Student: The target is a bacterial protein of the glyoxalase/bleomycin resistance/extradiol dioxygenase family, with this sequence: MLHHVSFGVADIERSAAFYDAVLGALGYVRVWEDLRPNEPDQAVGYGLPGGGDKFTLKLRDERARSPGAGFHLAFAAPSRQAVSQFHQAALAHGGVDNGGPGLRAHYGPTYFAAFVIDPDGHHIEAVCKSER

The binder is an antibody Fv, its heavy (HC) and light (LC) chains each numbered sequentially, starting as: VH: EVQLVQSGAEVKKPGESLKISCKGSGYIFTIFKIGWVRQMPGKGLEWMGIILPGSGYTRYSPSFQGQVTISADKSISTAYLQWSSLKASDTAMYYCARAGPMLRGFDFWGQGTLVTVSS VL: DIVMTQSPDSLAVSLGERATINCKSSQSLPRRVGGIYYLAWYQQKPGQPPKLLIYWASTRASGVPDRFSGSGSGTDFTLTISSLQAEDVAVYYCQQYQSGIYTFGQGTKVEIK

In silico complex, binder last:
Amino acid sequence: MLHHVSFGVADIERSAAFYDAVLGALGYVRVWEDLRPNEPDQAVGYGLPGGGDKFTLKLRDERARSPGAGFHLAFAAPSRQAVSQFHQAALAHGGVDNGGPGLRAHYGPTYFAAFVIDPDGHHIEAVCKSER
Amino acid sequence: EVQLVQSGAEVKKPGESLKISCKGSGYIFTIFKIGWVRQMPGKGLEWMGIILPGSGYTRYSPSFQGQVTISADKSISTAYLQWSSLKASDTAMYYCARAGPMLRGFDFWGQGTLVTVSS
Amino acid sequence: DIVMTQSPDSLAVSLGERATINCKSSQSLPRRVGGIYYLAWYQQKPGQPPKLLIYWASTRASGVPDRFSGSGSGTDFTLTISSLQAEDVAVYYCQQYQSGIYTFGQGTKVEIK
């Protein structure tokens, strides 16, 4: 289905620290990085250990911003505990609360999710569809 | 209250292995990076590397890459600094320190572990 | 690699007087979103671990007395102790962060004159 997604970010150091923590809680890691101080084209890629990148941060100038109302990216979580840790990590690393960990029964009986806004204004979610 | 408690002082001979520890408490251990800092006798602070315990992500100072191993066991909230073969020049005080969430510096420090390597 | 150079290496100041410590980076530190610099200051008293004083070049850490202040931009940063107290005798370190790398200055020893 989706092969990969990239976000433009205003501060690659800030965003990488945020996503290290929140994606780390979901079992995703940096799989590559291109961080050269003061260079305009920097990037960090995330995915499963040993795999290719599925989510990438790309440094952009002041035009880097969320696409706006209605934009949303949900990350798969392996457990309900991972969803809760994603939310805690986001709040600790400069994210904004947008819905605490919990069941969202109108999406399904086991739909357990948390919602945050990242440092650049992107609306993101972690979701687990199992009872565990 | 955030605390980092390190293992006790070590006296070793050149060529021996060593693993020292840093146990974190009072915060969610897995979501904050832990750094290791060396201070040789009478000298300044040297950053050695950092780990994010939740993912195992590590970064080493170029001066220490390949010289030490940084690891963590998140089930017991403990980070480690490890040598496979100590040298006399490894004699120093070693600190662990938590990286503050957004400040890009170390907001809480362990008490230090003195490592003495002599023949 | 960025080198952080402090001056002076040591400083003797009378009680109640101003102490000024400089930290210079070999490369200009980037100005981050919000106008901040990733530059920190630490105090290390004899026999103790370092303690964070200042982060983002000018923000005091929690519990740090307001006699400590930080300033600067680009390559030149300053820690100021406006009225030196006896308990301020220590070695002070600056530290930069960039691209996952932390770099400390060599330290500045502050003593009572």
């Amino acid at each position: 289905m989706l092969h990969h997604v990239s976000f433009g970010v205003a501060d690659i150091e800030r965003s990488a620290a945020f996503y290290d923590a929140v994606l780390g809680a979901l079992g995703y890691v940096r799989v590559w990085e291109d961080l050269r101080p003061n260079e305009p084209d920097q990037a960090v890629g995330y995915g499963l250990p040993g795999g290719g990148d599925k989510f990438t941060l790309k440094l952009r100038d002041e035009r880097a911003r969320s696409p706006g109302a209605g934009f949303h990216l949900a990350f798969a979580a392996p457990s309900r505990q991972a969803v809760s840790q994603f939310h805690q990590a986001a709040l600790a690393h400069g994210g904004v609360d947008n819905g605490g960990p919990g069941l969202r029964a109108h999406y399904g009986p086991t739909y357990f999710a948390a919602f945050v806004i990242d440092p650049d204004g992107h609306h993101i979610e972690a979701v687990c569809k199992s009872e565990r | 209250e955030v605390q980092l408690v390190q293992s006790g002082a070590e006296v070793k001979k050149p060529g021996e292995s060593l693993k020292i520890s840093c146990k974190g408490s009072g915060y969610i251990f897995t979501i904050f990076k832990i750094g290791w800092v060396r201070q040789m006798p009478g000298k300044g602070l040297e950053w050695m590397g950092i780990i994010l315990p939740g993912s195992g992500y590590t970064r080493y100072s170029p001066s220490f890459q390949g010289q030490v191993t940084i690891s963590a066991d998140k089930s017991i909230s403990t980070a480690y600094l490890q040598w496979s073969s100590l040298k006399a020049s490894d004699t120093a005080m070693y600190y662990c320190a938590r990286a503050g969430p957004m400040l890009r510096g170390f907001d809480f420090w362990g008490q230090g572990t003195l490592v003495t390597v002599s023949s | 690699d960025i080198v952080m150079t402090q001056s002076p290496d040591s400083l003797a100041v009378s009680l109640g007087e101003r102490a000024t410590i400089n930290c210079k980076s070999s490369q200009s530190l980037p100005r981050r979103v919000g106008g901040i610099y990733y530059l920190a200051w630490y105090q290390q008293k004899p026999g103790q671990p370092p303690k964070l004083l200042i982060y983002w070049a000018s923000t005091r850490a929690s519990g740090v007395p307001d006699r400590f202040s930080g300033s600067g931009s680009g390559t030149d940063f300053t820690l100021t102790i406006s009225s030196l107290q006896a308990e301020d005798v220590a070695v002070y370190y600056c530290q930069q962060y960039q691209s996952g790398i932390y770099t400390f200055g060599q330290g500045t020893k502050v003593e009572i004159k």

Where does it sit?

Tutor: Across the target's helix residues E13 to G24 and Q88 to H93, strand residues R30 and E33, and loop residues including D11 and P37. All structures and outcomes here are computed, with no experimental confirmation. We compare each mutant with the reference, the best design so far. Residues without HC or LC are the target's.

Student: Would HC G54L, HC S55E and LC R32T together leave binding unaffected?

Tutor: No, predicted binding drops sharply. HC G54 and HC S55 only graze the target, but LC R32 forms a salt bridge with D11, which threonine cannot. The mutant has no reliable placement, so blame is uncertain.

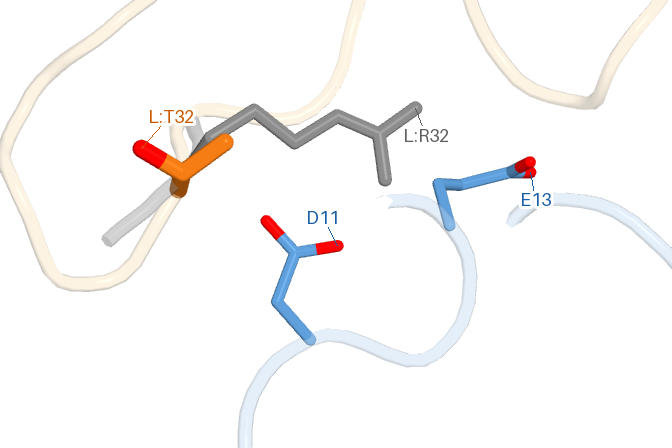
LC R32T overlaid on the reference pose near D11 and E13, with the old side chain gray, the new orange and target residues blue. Throughout, dashed lines are the polar contacts of just the one model drawn; the text counts only contacts that most of the models share.

Student: Would you expect HC A99G with LC R32G to help engagement?

Tutor: No, it should hinder it badly, and the pose becomes uncertain. HC A99 has no steady contact, so I suspect the loss of LC R32's charge and packing against D11 and E13, though two glycines might also loosen the loops.

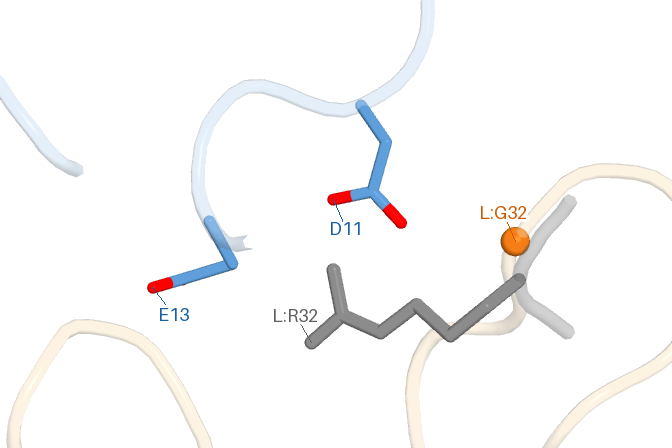
LC R32G overlaid on the reference pose near D11 and E13.

Student: Is HC I31T with HC Y57R an improvement?

Tutor: No, a large predicted regression, with no dependable pose. HC I31 packs against Q88 and A89, and threonine is smaller and more polar. HC Y57 hydrogen-bonds to R30, which an arginine might repel.

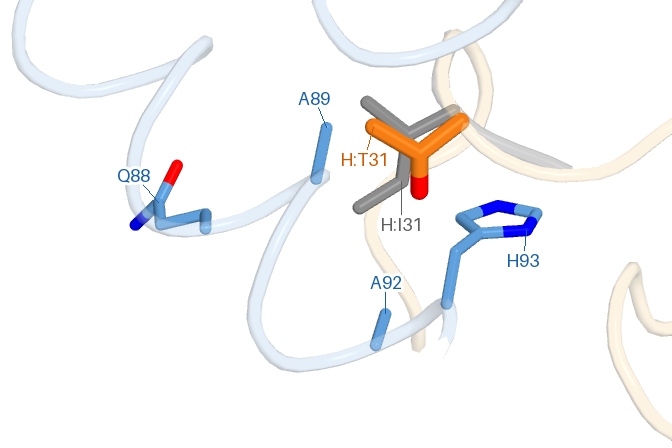
HC I31T overlaid on the reference pose near Q88, A89 and H93.

Student: Should I prioritize HC I28E, HC K33E and LC R32K together?

Tutor: No, predicted binding falls steeply and the placement is unresolved. HC I28 normally rests on Q88, and HC K33 pairs with D20, which glutamate would probably repel. LC R32K keeps its charge, but we can't judge it separately.

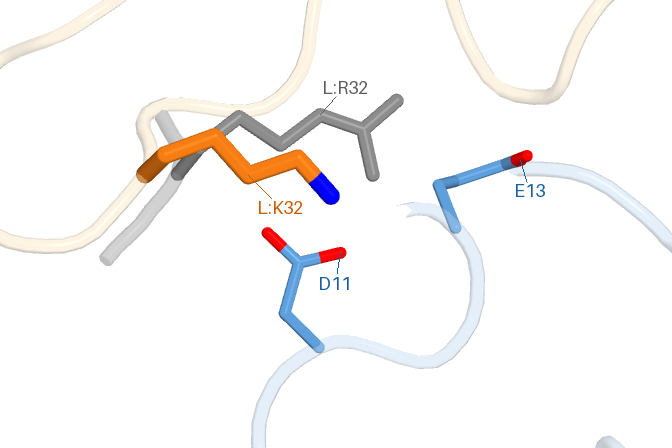
LC R32K overlaid on the reference pose near D11 and E13.

Student: Is binding indifferent to combining HC S55F, HC R59H and HC P101K?

Tutor: No, it is predicted to fall greatly, without a settled pose. The replacements add bulk near G24, give up HC R59's salt bridge with E33, and remove a rigid proline lying against A92. Any could matter.

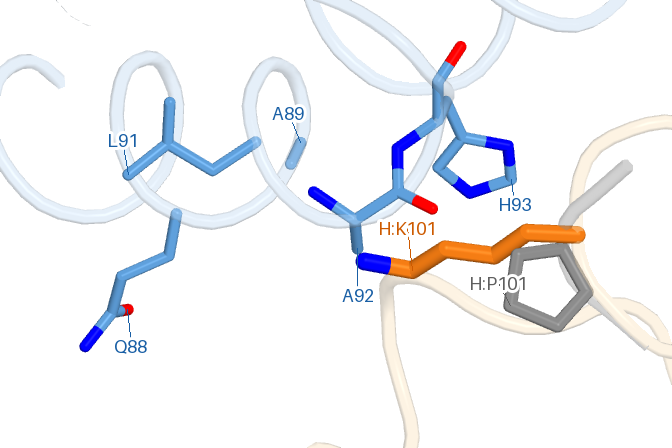
HC P101K overlaid on the reference pose near A92 and H93.

Student: Should LC R31A with LC R32G help?

Tutor: No, it should hurt considerably, and no trustworthy pose emerges. Only LC R32 holds the target steadily, but removing both arginines plausibly costs this loop its attraction to acidic D11 and E13.

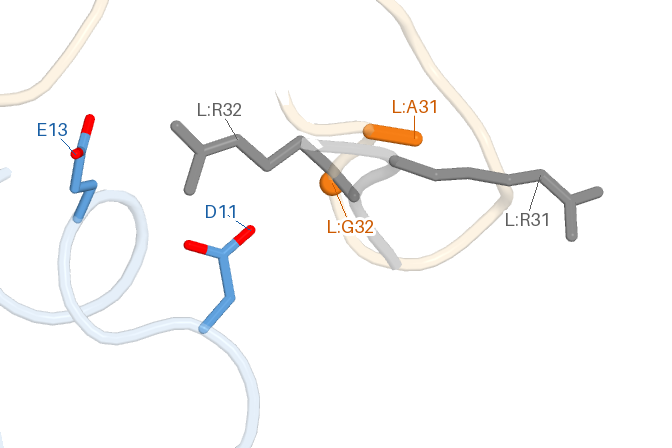
LC R31A and LC R32G near D11 and E13.

Student: Do HC K33H, HC R59H and LC Y38R together improve binding?

Tutor: Yes, a predicted improvement, and this becomes the reference. HC H33 replaces the salt bridge to D20 with a hydrogen bond and packing, while HC H59 only brushes E33. Both remove positive charge near R30, which may ease repulsion. LC R38 trades a hydrogen bond to D11 for salt bridges with D11 and E13. This mutant alone can't divide the credit.

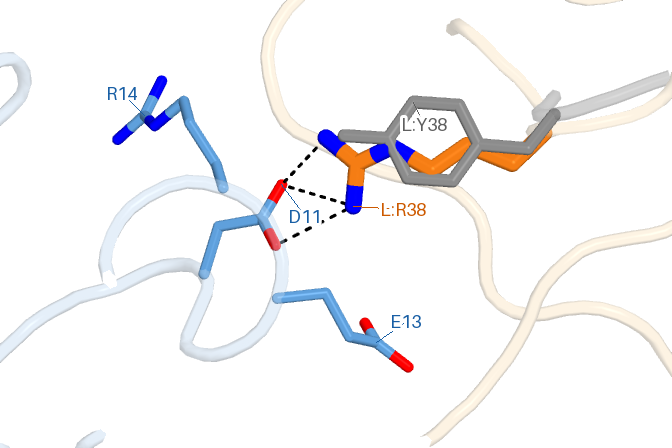
LC Y38R near D11, E13 and R14.

Student: Is HC L103Y with LC S99Y worth prioritizing?

Tutor: No, expected binding falls a long way and the pose is doubtful. HC L103 lies against E13 and A17, while LC S99 sits against L35 and P37, its backbone hydrogen-bonding to E13. Tyrosines may be too bulky here.

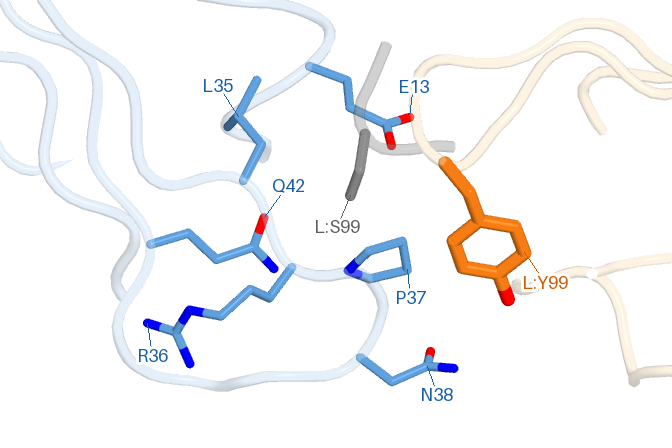
LC S99Y near E13, L35 and P37.

Student: Would HC I31Y alone leave binding unchanged?

Tutor: No, predicted binding drops greatly. Tyrosine keeps the A89 packing and backbone bond to H93, adds packing on Q85 and Q88, and hydrogen-bonds to Q85's backbone. However, HC I28 loses Q88, and LC Q98 loses its bond to N38's backbone. Perhaps the ring shifts the binder's seating.

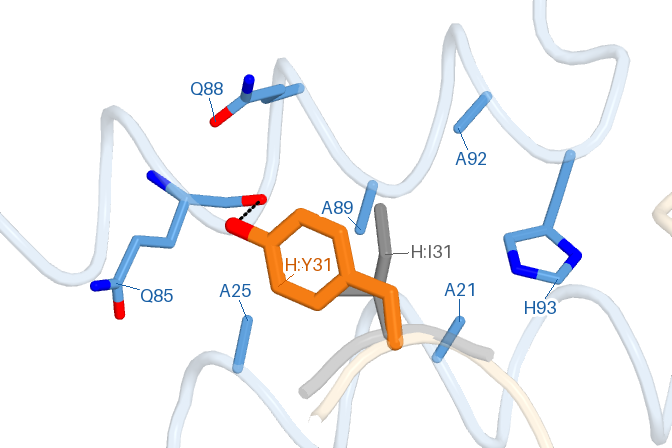
HC I31Y near Q85, Q88, A89 and H93.

Student: Would you expect HC I31K with LC Y97F to help?

Tutor: No, it should hinder engagement severely, leaving the placement unclear. Lysine brings charge to nonpolar A89, and LC Y97, which packs against E13, loses its hydroxyl. Either might be responsible.

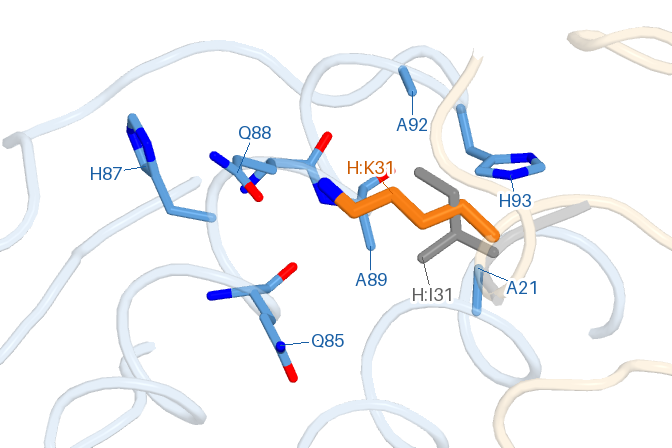
HC I31K overlaid on the reference pose near A89 and H93.

Student: Does combining HC I31S, HC P101N and LC V33L represent an improvement?

Tutor: No, a major predicted regression, lacking a convincing pose. HC P101 and LC V33 make only glancing contacts in this reference. Serine probably sacrifices HC I31's packing on A89, consistent with that position preferring isoleucine.

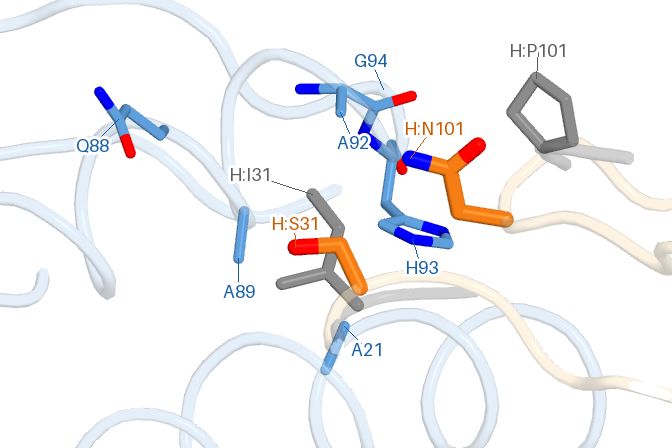
HC I31S and HC P101N overlaid on the reference pose near A89, A92 and H93.

Student: Should I prioritize LC R38Y?

Tutor: Yes, predicted binding rises, and we carry it forward. The restored tyrosine gives up arginine's salt bridges but hydrogen-bonds to D11 and packs against D11 and E13. LC S28 and LC P30 gain contacts with N38, although some polar contacts elsewhere go, including HC H33's bond to D20. Fit apparently outweighs extra charge here, suggesting the earlier gain came from one or both histidines.

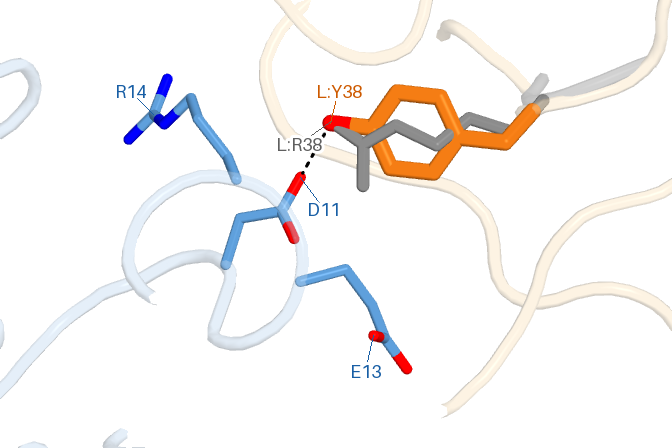
LC R38Y near D11, E13 and R14.

Student: Would HC S55A with LC Q98Y leave binding as it is?

Tutor: No, predicted binding drops sharply. HC A55 now packs against G24. LC Y98 keeps P37 and adds hydrogen bonds to Q42 and the backbones of R36 and N38, while LC P30 loses N38. These contacts don't explain so large a fall.

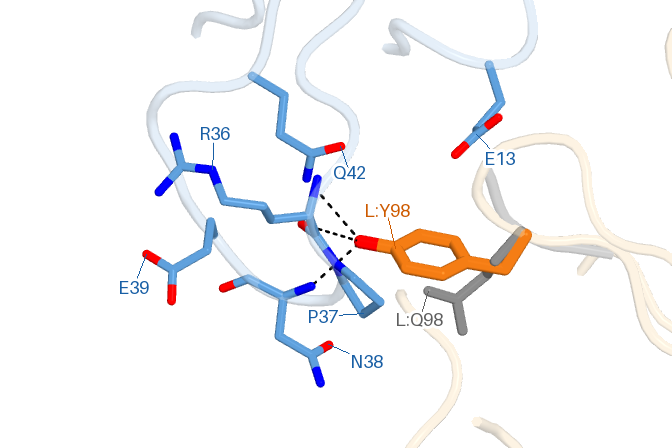
LC Q98Y near R36, P37, N38 and Q42.

Student: Might LC Y38E with LC Q98L help engagement?

Tutor: No, it should hinder it greatly, and the pose becomes unreliable. Glutamate replaces the ring beside D11 and E13 with a charge they likely repel. Leucine also removes a polar group next to P37, so the cause isn't isolated.

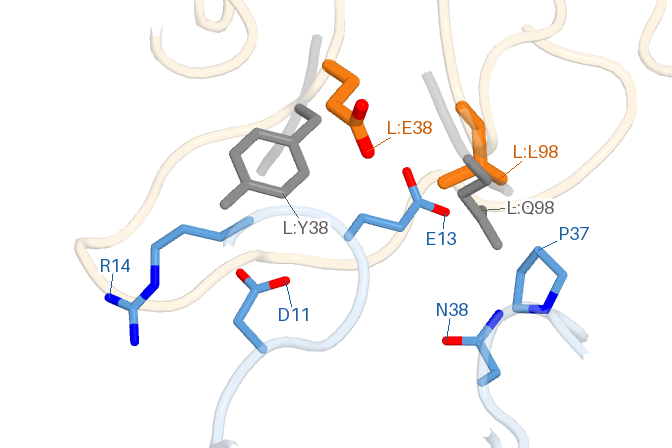
LC Y38E and LC Q98L near D11, E13 and P37.

Student: Is HC F32L with HC H59R an improvement?

Tutor: Yes, a predicted improvement, giving a new reference. HC R59 regains its salt bridge with E33, despite nearby R30. HC L32 only skims H93, where phenylalanine packed against A92 and H93. The salt bridge is a plausible cause, but neither replacement appears alone.

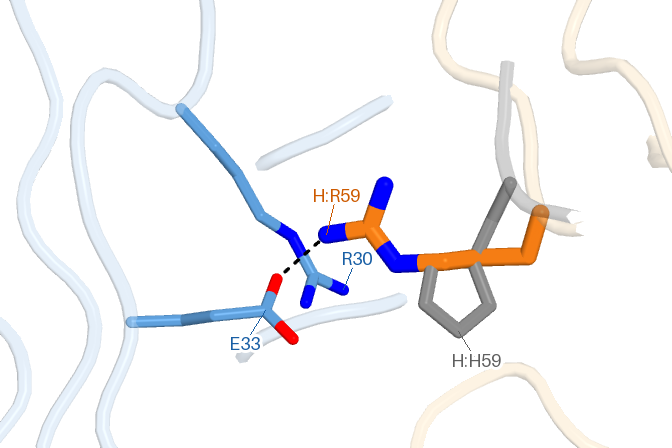
HC H59R near R30 and E33.

Student: Should I prioritize HC L52V, LC V33A and LC G100R together?

Tutor: No, predicted binding falls heavily. HC V52 still packs against D20, but LC A33 loses A10. LC R100, where glycine had no steady contact, pairs with E33 and lies against R30 and L35, while LC S99 loses L35. Another positive charge beside R30 may cost more than it gains.

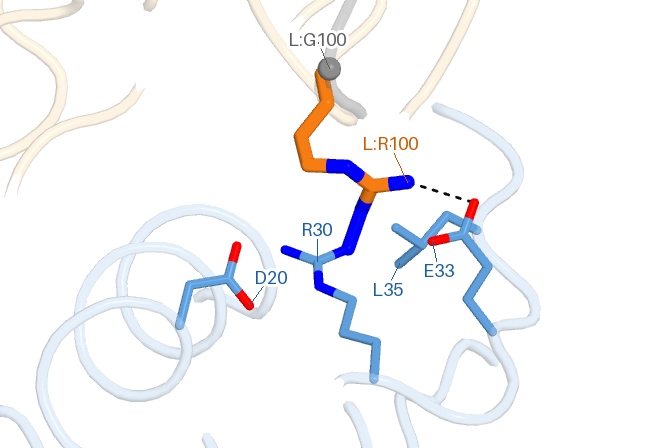
LC G100R near R30, E33 and L35.

Student: Would HC P101I with LC R32G leave binding unaffected?

Tutor: No, the predicted drop is large. HC I101 sits more fully against A92, but LC G32 loses the D11 salt bridge and E13 packing, and LC P30 shifts from N38 to P37. Losing the arginine again seems the likeliest cause.

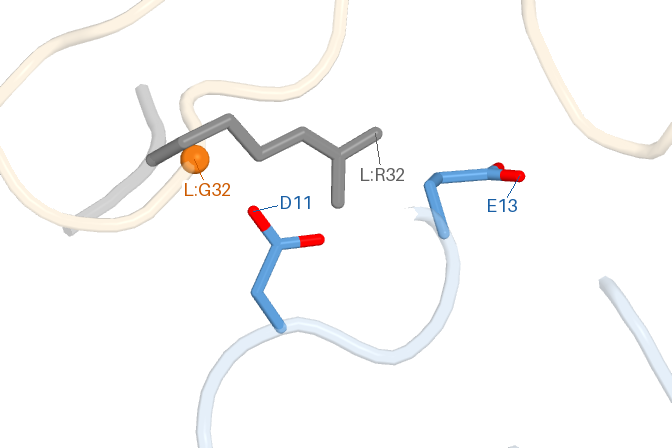
LC R32G near D11 and E13.

Student: Which design comes out best?

Tutor: The one carrying just HC F32L and HC K33H relative to the start. Its predicted binding is far better, with a confidently modelled interface: VH: EVQLVQSGAEVKKPGESLKISCKGSGYIFTILHIGWVRQMPGKGLEWMGIILPGSGYTRYSPSFQGQVTISADKSISTAYLQWSSLKASDTAMYYCARAGPMLRGFDFWGQGTLVTVSS VL: DIVMTQSPDSLAVSLGERATINCKSSQSLPRRVGGIYYLAWYQQKPGQPPKLLIYWASTRASGVPDRFSGSGSGTDFTLTISSLQAEDVAVYYCQQYQSGIYTFGQGTKVEIK

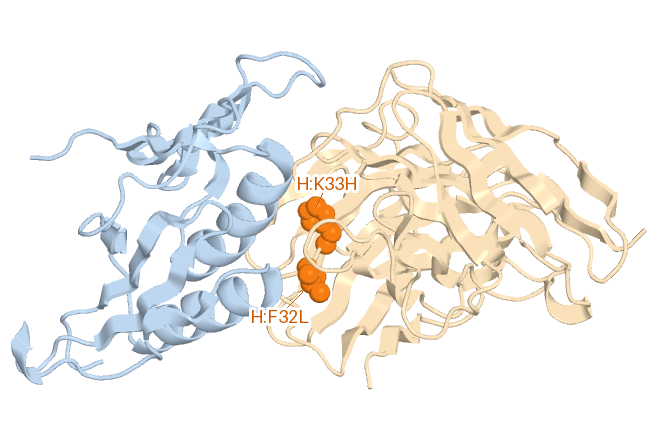
The final complex, target pale blue and binder pale orange, with side chains differing from the start as orange spheres.

Student: So what does this target want from a binder?

Tutor: At D11 and E13, the predictions favor tyrosine over arginine at LC 38, alongside arginine at LC 32, though that arginine is never replaced alone. LC Y97, LC S99 and HC L103 add contacts with E13, and LC Q98 rests on P37.

Around Q88 to G94, they favor nonpolar packing from HC I28, HC I31 and HC M102, with the smaller leucine at HC 32. Near D20 and R30, the favored combination is histidine at HC 33, packing from HC L52 and HC Y57, and HC R59 reaching E33.

They argue against tyrosine at HC 31 and, less firmly, against acids facing D11 or D20, extra positive charge beside R30, and bulky rings at LC 98 or LC 99. Additional contacts alone don't guarantee better predicted binding.